# Substitutions in a minibinder against a bacterial Rieske family ferredoxin

Target, a bacterial Rieske family ferredoxin: MNARLIDLCPATDWIDVCAVDDIDEEDVLRFDHAQRTYAIYRSADSAFFATDGLCSHEAIHLADGLVMDHVIECPKHNGRFDYRTGKALGAPVCVNLKTYPVRIEAGRVQLATEA

Starting binder: GRRERRRRRRREENAIRKLERAFDQMKGNPARLRFYFRYYRRVRARVRSPEFLERLLALEREIQRFLQ

Co-folded model of the target and the binder:
């Protein structure tokens, strides 16, 4: 079987988040859905990514932090993560963030929460 | 149009508030102020509203004074 011919978006519950231009390049947006919270990022080259909204070190929302390059810095203890992969980039953070698929459909940013 | 200007203004205000909070949190850590000054410059390049521009200029003076 050729994997290229298979739909790589298995989730049927793509959730509408916002318009593409509701997030500036090199910025982050808070998104709350179904008692969960997420952080949605737009990179300098307009690729989109999503992580859990709360920092893994403390319950502080990452959308209140600063984006520089591919890094999100938590506002309280300056924990840093690569928002593309969720990888914790050193102390004080040591637990990775979960990431979620994001797609652009008809100018809308959409999130798959059960990937 | 008017709708686009309101959305941009909301984004500008949000970015400025985040920058102000980050500066207040980082005053005791000068090494991180250069990182936040890079962020300030990015926000400064995007802001169009005159009142928010004045707010950013005031913040810039505080950041520069703190770095001296």
């Amino acid at each position: 079987m050729n994997a290229r011919l298979i739909d790589l978006c298995p989730a049927t519950d793509w959730i509408d988040v916002c318009a593409v231009d509701d997030i500036d390049e090199e910025d982050v947006l808070r998104f709350d859905h179904a008692q969960r919270t997420y952080a949605i990022y737009r990179s300098a080259d307009s690729a989109f990514f999503a992580t859990d909204g709360l920092c893994s070190h403390e319950a502080i929302h990452l959308a209140d932090g600063l984006v520089m390059d591919h890094v999100i810095e938590c506002p309280k203890h300056n924990g840093r993560f690569d928002y593309r992969t969720g990888k914790a980039l050193g102390a004080p953070v040591c637990v990775n963030l979960k990431t979620y698929p994001v797609r652009i459909e008809a100018g809308r940013v959409q999130l798959a929460t059960e990937a | 149009g008017r709708r686009e200007r309101r959305r941009r203004r909301r984004r500008e205000e949000n970015a400025i508030r985040k920058l102000e909070r980050a500066f207040d949190q980082m005053k005791g850590n000068p090494a991180r102020l250069r990182f936040y000054f890079r962020y300030y410059r990015r926000v400064r390049a995007r802001v169009r509203s005159p009142e928010f521009l004045e707010r950013l200029l005031a913040l810039e003076r505080e950041i520069q004074r703190f770095l001296q």

All structures and binding effects described here come from computation, not from measurement.

## Helices 1 and 2 along the target surface

The interface after M26->S is predicted to be about as stable as before. In binder helix 1, M26 only grazes target N78, and serine makes no lasting contact, although binder Y36 now meets target E73. The methionine seems to contribute little. The starting design remains the parent, the best design so far, from which the next variant is made.

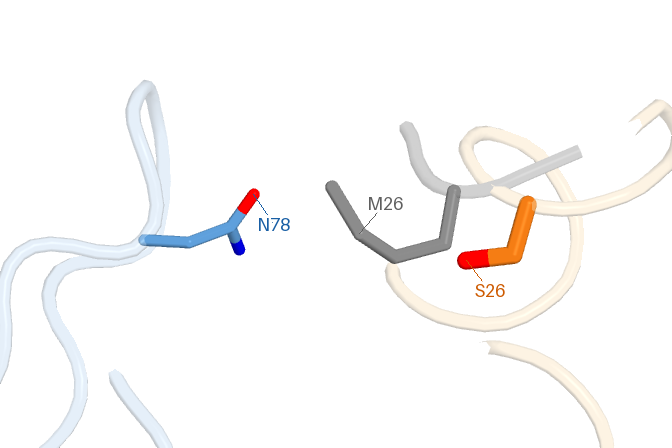
M26->S beside target N78, with the old side chain gray, the new one orange and the target blue. Only one of the repeated predictions is pictured each time, with dashes for its possible hydrogen bonds; only those that persist from model to model count as bonds in the text.

The predicted binding of the R11->E/F35->Q variant falls far short of the parent's. In the parent, R11 touches target D22 and forms a salt bridge with D24, while F35 in helix 2 rests against target L66, M68 and E73. The variant cannot be placed reliably on the target. Repulsion between carboxylates and loss of a hydrophobic ring are both plausible causes.

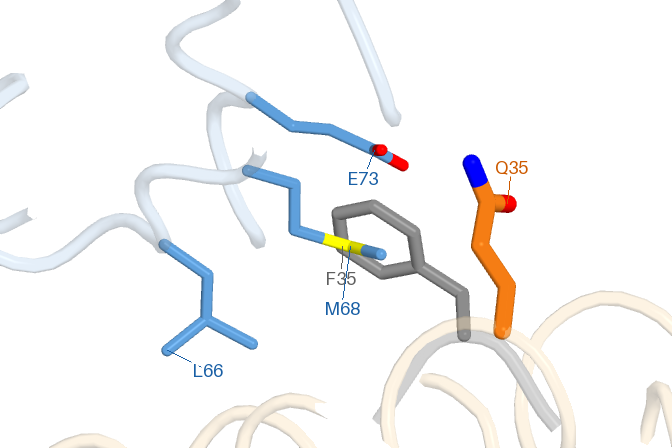
F35->Q with target L66, M68 and E73.

The model suggests that K18->V leaves affinity far lower than before. From helix 1, K18 pairs with target D27, donates hydrogen bonds to the backbone of A63 and G65, and lies along D64 and L66. Valine has neither the reach nor the amino group for those bonds, which probably explains why no dependable complex emerges.

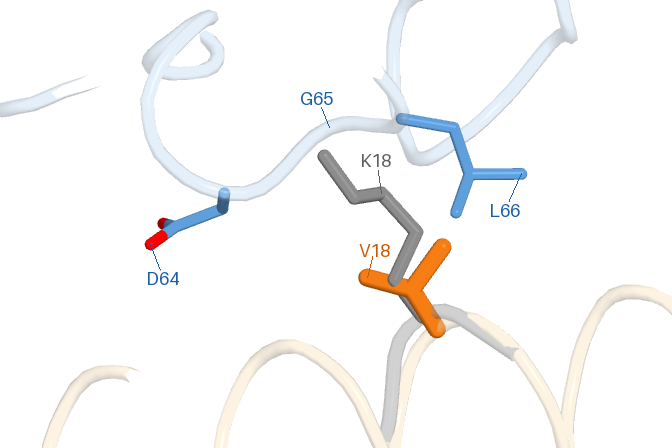
K18->V near target D64, G65 and L66, with the old binder overlaid on the new pose.

For R11->L/R42->K, the model expects binding to rise sharply. L11 gives up the salt bridge to target D24, but binder R8 takes it over, and binder R7 settles against target D21 and D22. In helix 2, K42 keeps the arginine's hydrogen bonds to the backbone of target E26 and V67 and its contact with M68, though not the E26 salt bridge. Helix 1 may fit the acidic patch better, but neither substitution can be credited alone. This variant becomes the parent.

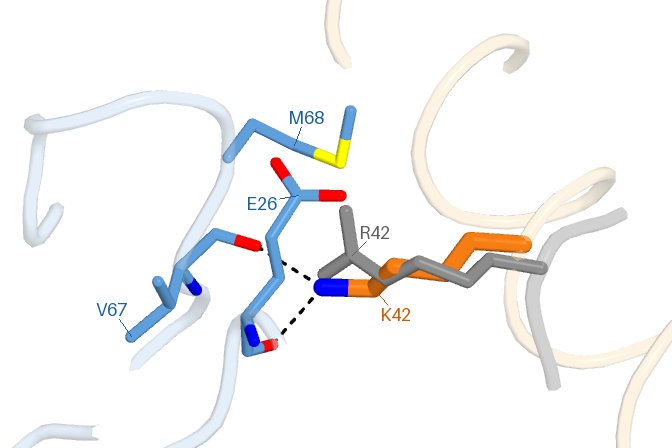
R42->K with target E26, V67 and M68.

K18->L/R38->A is predicted to render the binder far less potent at binding the target. It removes the bonds from K18 to target D27, A63 and G65, along with a salt bridge from binder R38 to target D69, and the binding mode becomes uncertain. The earlier valine result casts suspicion on the loss of lysine, although this pair cannot isolate it.

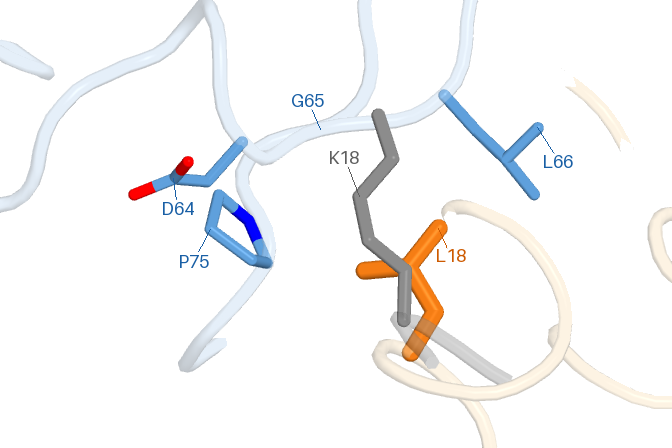
K18->L near target D64, G65, L66 and P75, with the old binder overlaid on the new pose.

## Helix 2 and the target strands

The interface after Y39->F is plausibly less stable in the model. Binder Y39 lies against target L66 and M68, and phenylalanine keeps both contacts while adding V67. These contacts do not explain why removing the hydroxyl is costly.

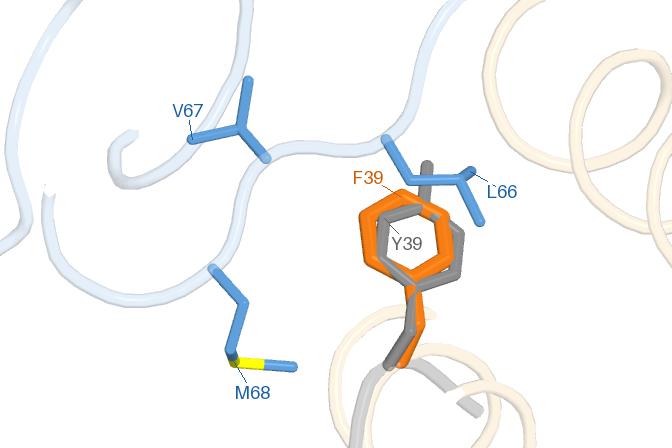
Y39->F with target L66, V67 and M68.

In computed binding, the L11->F/R46->V variant greatly underperforms the parent. The parent's L11 only skims target D21, D22 and D24, while its R46 hydrogen-bonds to the backbone of target E25. The variant has no trustworthy docked structure. A bulky ring may suit the acidic patch poorly, and a valine side chain cannot donate a hydrogen bond, so either could be responsible.

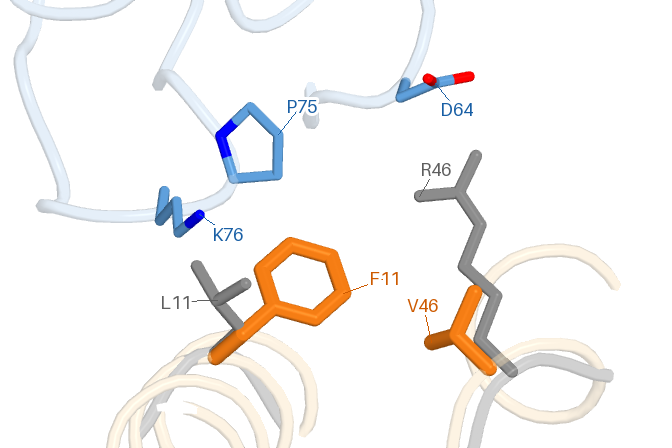
L11->F/R46->V with target D64, P75 and K76, the old binder overlaid on the new pose.

The model suggests that F35->I lowers affinity. The ring spans target L66, M68 and E73, whereas isoleucine holds no persistent contact. Binder A22 also parts from target L66, and binder R38 from target D69. Hydrophobicity alone seems insufficient here, perhaps because a shorter, branched side chain cannot cover the same surface.

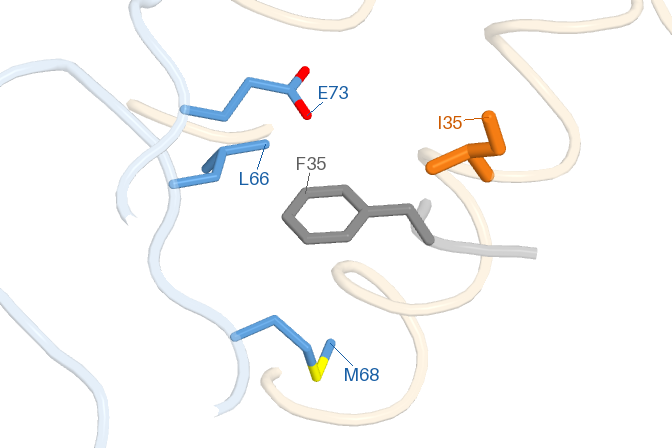
F35->I with target L66, M68 and E73.

For R38->A alone, the model expects binding to rise. Alanine loses the salt bridge to target D69 but still touches M68. Binder A31 gains a backbone hydrogen bond to target R80, and binder R32 and L11 nestle against target E73 and D22, respectively, although binder K42 loses some contacts. A small side chain may let helix 2 seat more favorably. The result also points to K18->L as the harmful member of the earlier pair. R38->A joins R11->L/R42->K in the new parent.

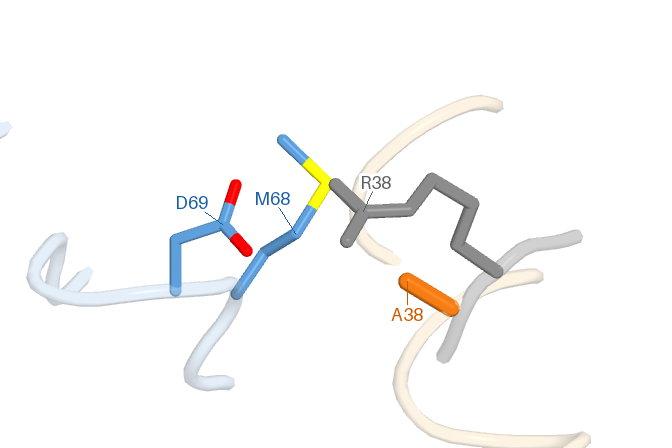
R38->A with target M68 and D69.

## The aromatic center and its surroundings

F35->R renders the binder far less potent in predicted binding. In this parent, F35 fits among target V67, M68, V71, E73 and R80. Arginine offers only a salt bridge to E73, and the hydrogen bonds from binder A31 to target R80 and binder Y39 to target D27 disappear. A charge pair appears to be a poor exchange for broad nonpolar contact.

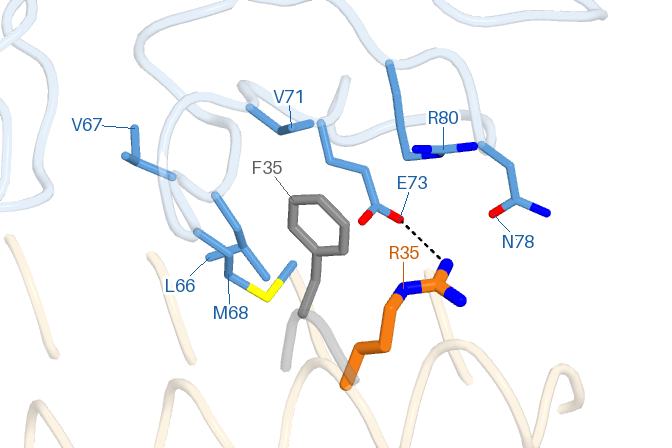
F35->R with target L66, V67, M68, V71, E73, N78 and R80.

The modelled interface after Y36->L/E60->R is plausibly less stable. Binder position 36 only brushes target L66 with either side chain, and position 60, in helix 3, makes no sustained contact. Elsewhere, binder A31 and R32 lose hydrogen bonds to target R80 and C74, while binder Y39 and K42 gain contact with target M68. An indirect shift of helix 2 is possible, but it cannot be assigned to either substitution.

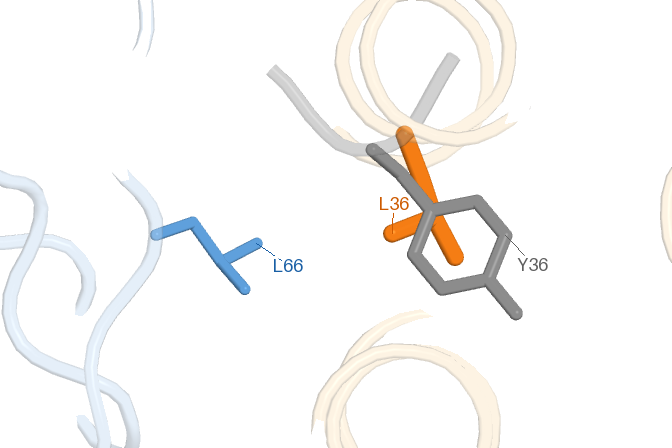
Y36->L beside target L66.

The F35->R/Y39->F variant is expected to underperform the parent by a wide margin. R35 again trades the ring's contacts for a salt bridge to target E73. F39 loses the hydrogen bond to target D27 and lies against L66, V67 and M68. Since F35->R is very costly alone, it could account for the decline.

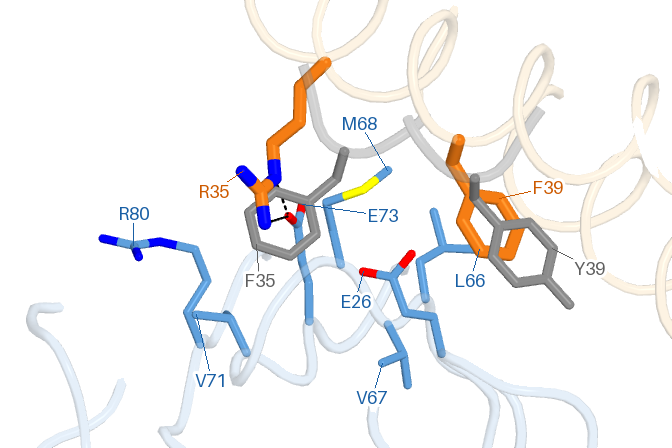
F35->R/Y39->F with target E26, L66, V67, M68, V71, E73 and R80.

The model suggests that F35->R/V47->A leaves affinity much lower. R35 pairs with target E73 but also sits near target R80, where like charges may repel. Binder position 47, in a loop, has no stable contact before or after. The arginine is again a sufficient explanation, though it could mask a cost from alanine.

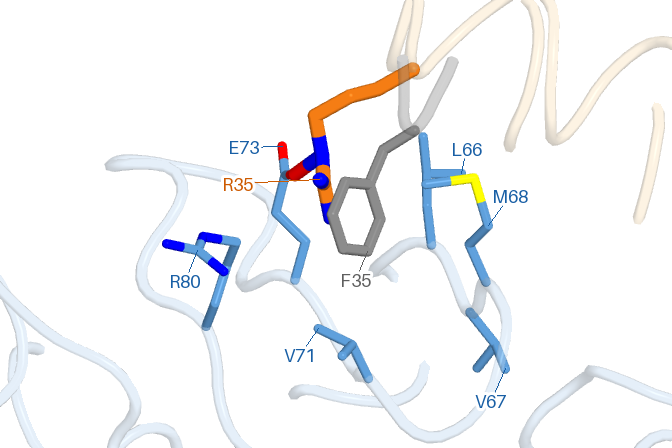
F35->R with target L66, V67, M68, V71, E73 and R80.

For Y39->F/E54->R, the model expects binding to hold roughly steady. F39 cannot hydrogen-bond to target D27, yet its ring stays against D27 and L66. Binder position 54, in helix 3, does not engage the target with either charge. The ring seems to matter more than the hydroxyl in this setting, and the parent is retained.

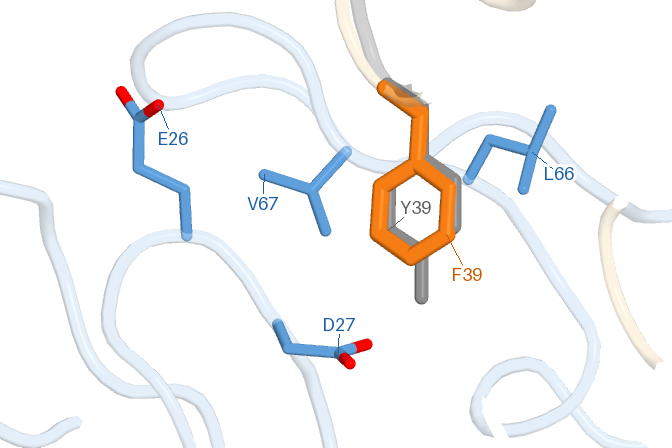
Y39->F, from Y39->F/E54->R, with target E26, D27, L66 and V67.

Y39->F/V47->A is computed to make the binder much less potent at binding the target. F39 again touches target D27 and L66, and A47 has no regular target partner. Binder R32 loses its close fit against target E73, while binder Y36 gains contact with target L66. These modest changes do not explain so large a drop.

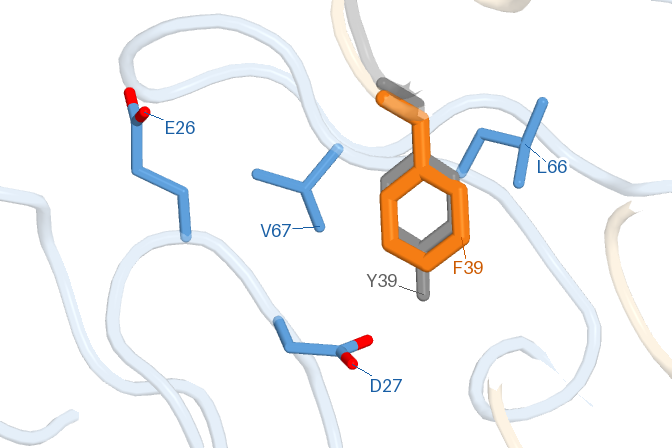
Y39->F, from Y39->F/V47->A, with target E26, D27, L66 and V67.

The predicted interface after Y39->F alone is about as stable as the parent's. The hydrogen bond to target D27 goes, but the ring contacts with D27 and L66 remain. This implicates V47->A, alone or in combination, in the preceding loss, perhaps because valine supports the loop after helix 2. Y39->F was unfavorable before R38->A was adopted, so its effect appears to depend on its neighbors. The parent keeps tyrosine.

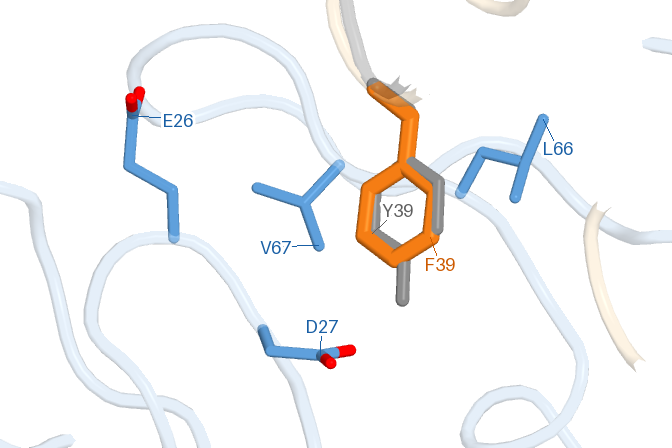
Y39->F alone with target E26, D27, L66 and V67.

## The end of helix 2 and the acidic loop

The R46->K variant's predicted binding lags far behind the parent's. Lysine preserves the hydrogen bond to the backbone of target E25 but loses the arginine's contact with D24. Binder L11 moves from target D22 to D24, and binder A31 and R32 lose their hydrogen bonds to target R80 and C74. The longer arginine, with its flat guanidinium group, may position the helix in a way that charge alone cannot.

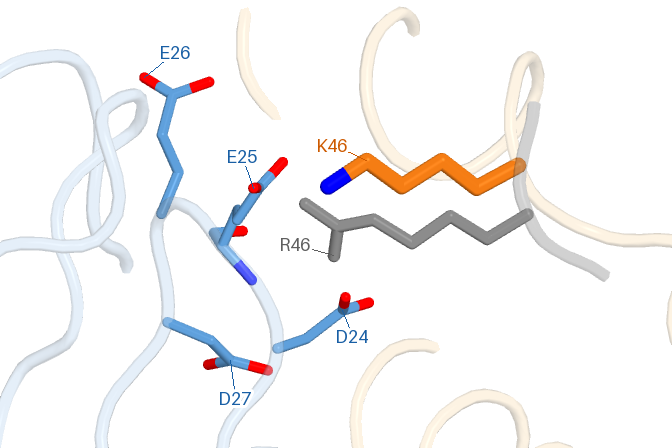
R46->K with target D24, E25, E26 and D27.

## The whole interface

The best design carries R11->L/R38->A/R42->K. It is predicted to bind far better than the starting design, and its interface is modelled with confidence.

Final binder: GRRERRRRRRLEENAIRKLERAFDQMKGNPARLRFYFAYYRKVRARVRSPEFLERLLALEREIQRFLQ

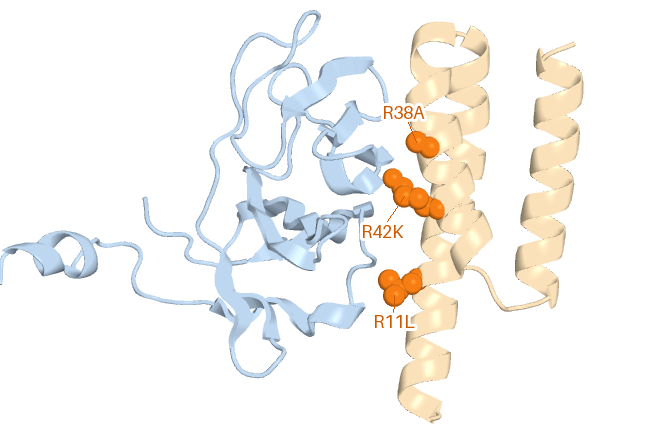
The final complex, with the target pale blue, the binder pale orange and the side chains from R11->L/R38->A/R42->K as orange spheres.

The predictions favor an aromatic center flanked by basic side chains. Binder position 35 prefers phenylalanine against target V67, M68, V71, E73 and R80. Position 39 places a ring against target D27 and L66, with tyrosine the safer choice, and a small alanine at position 38 suits target M68.

Around this center, the predictions favor binder K18 for target D27 and the backbone of A63 and G65, and binder R46 for target D24 and E25. Binder L11 and K42 are favored as a pair. Binder R7, R8 and R32 supply salt bridges to target D22, D24 and E73, respectively, although no substitution tests them.

The changes to avoid are aliphatic residues at binder position 18, isoleucine or arginine at 35, replacement of R46 even by lysine, and probably alanine at 47. Although this target surface is acidic, the predictions reward side chains that fit their sites more consistently than they reward additional salt bridges.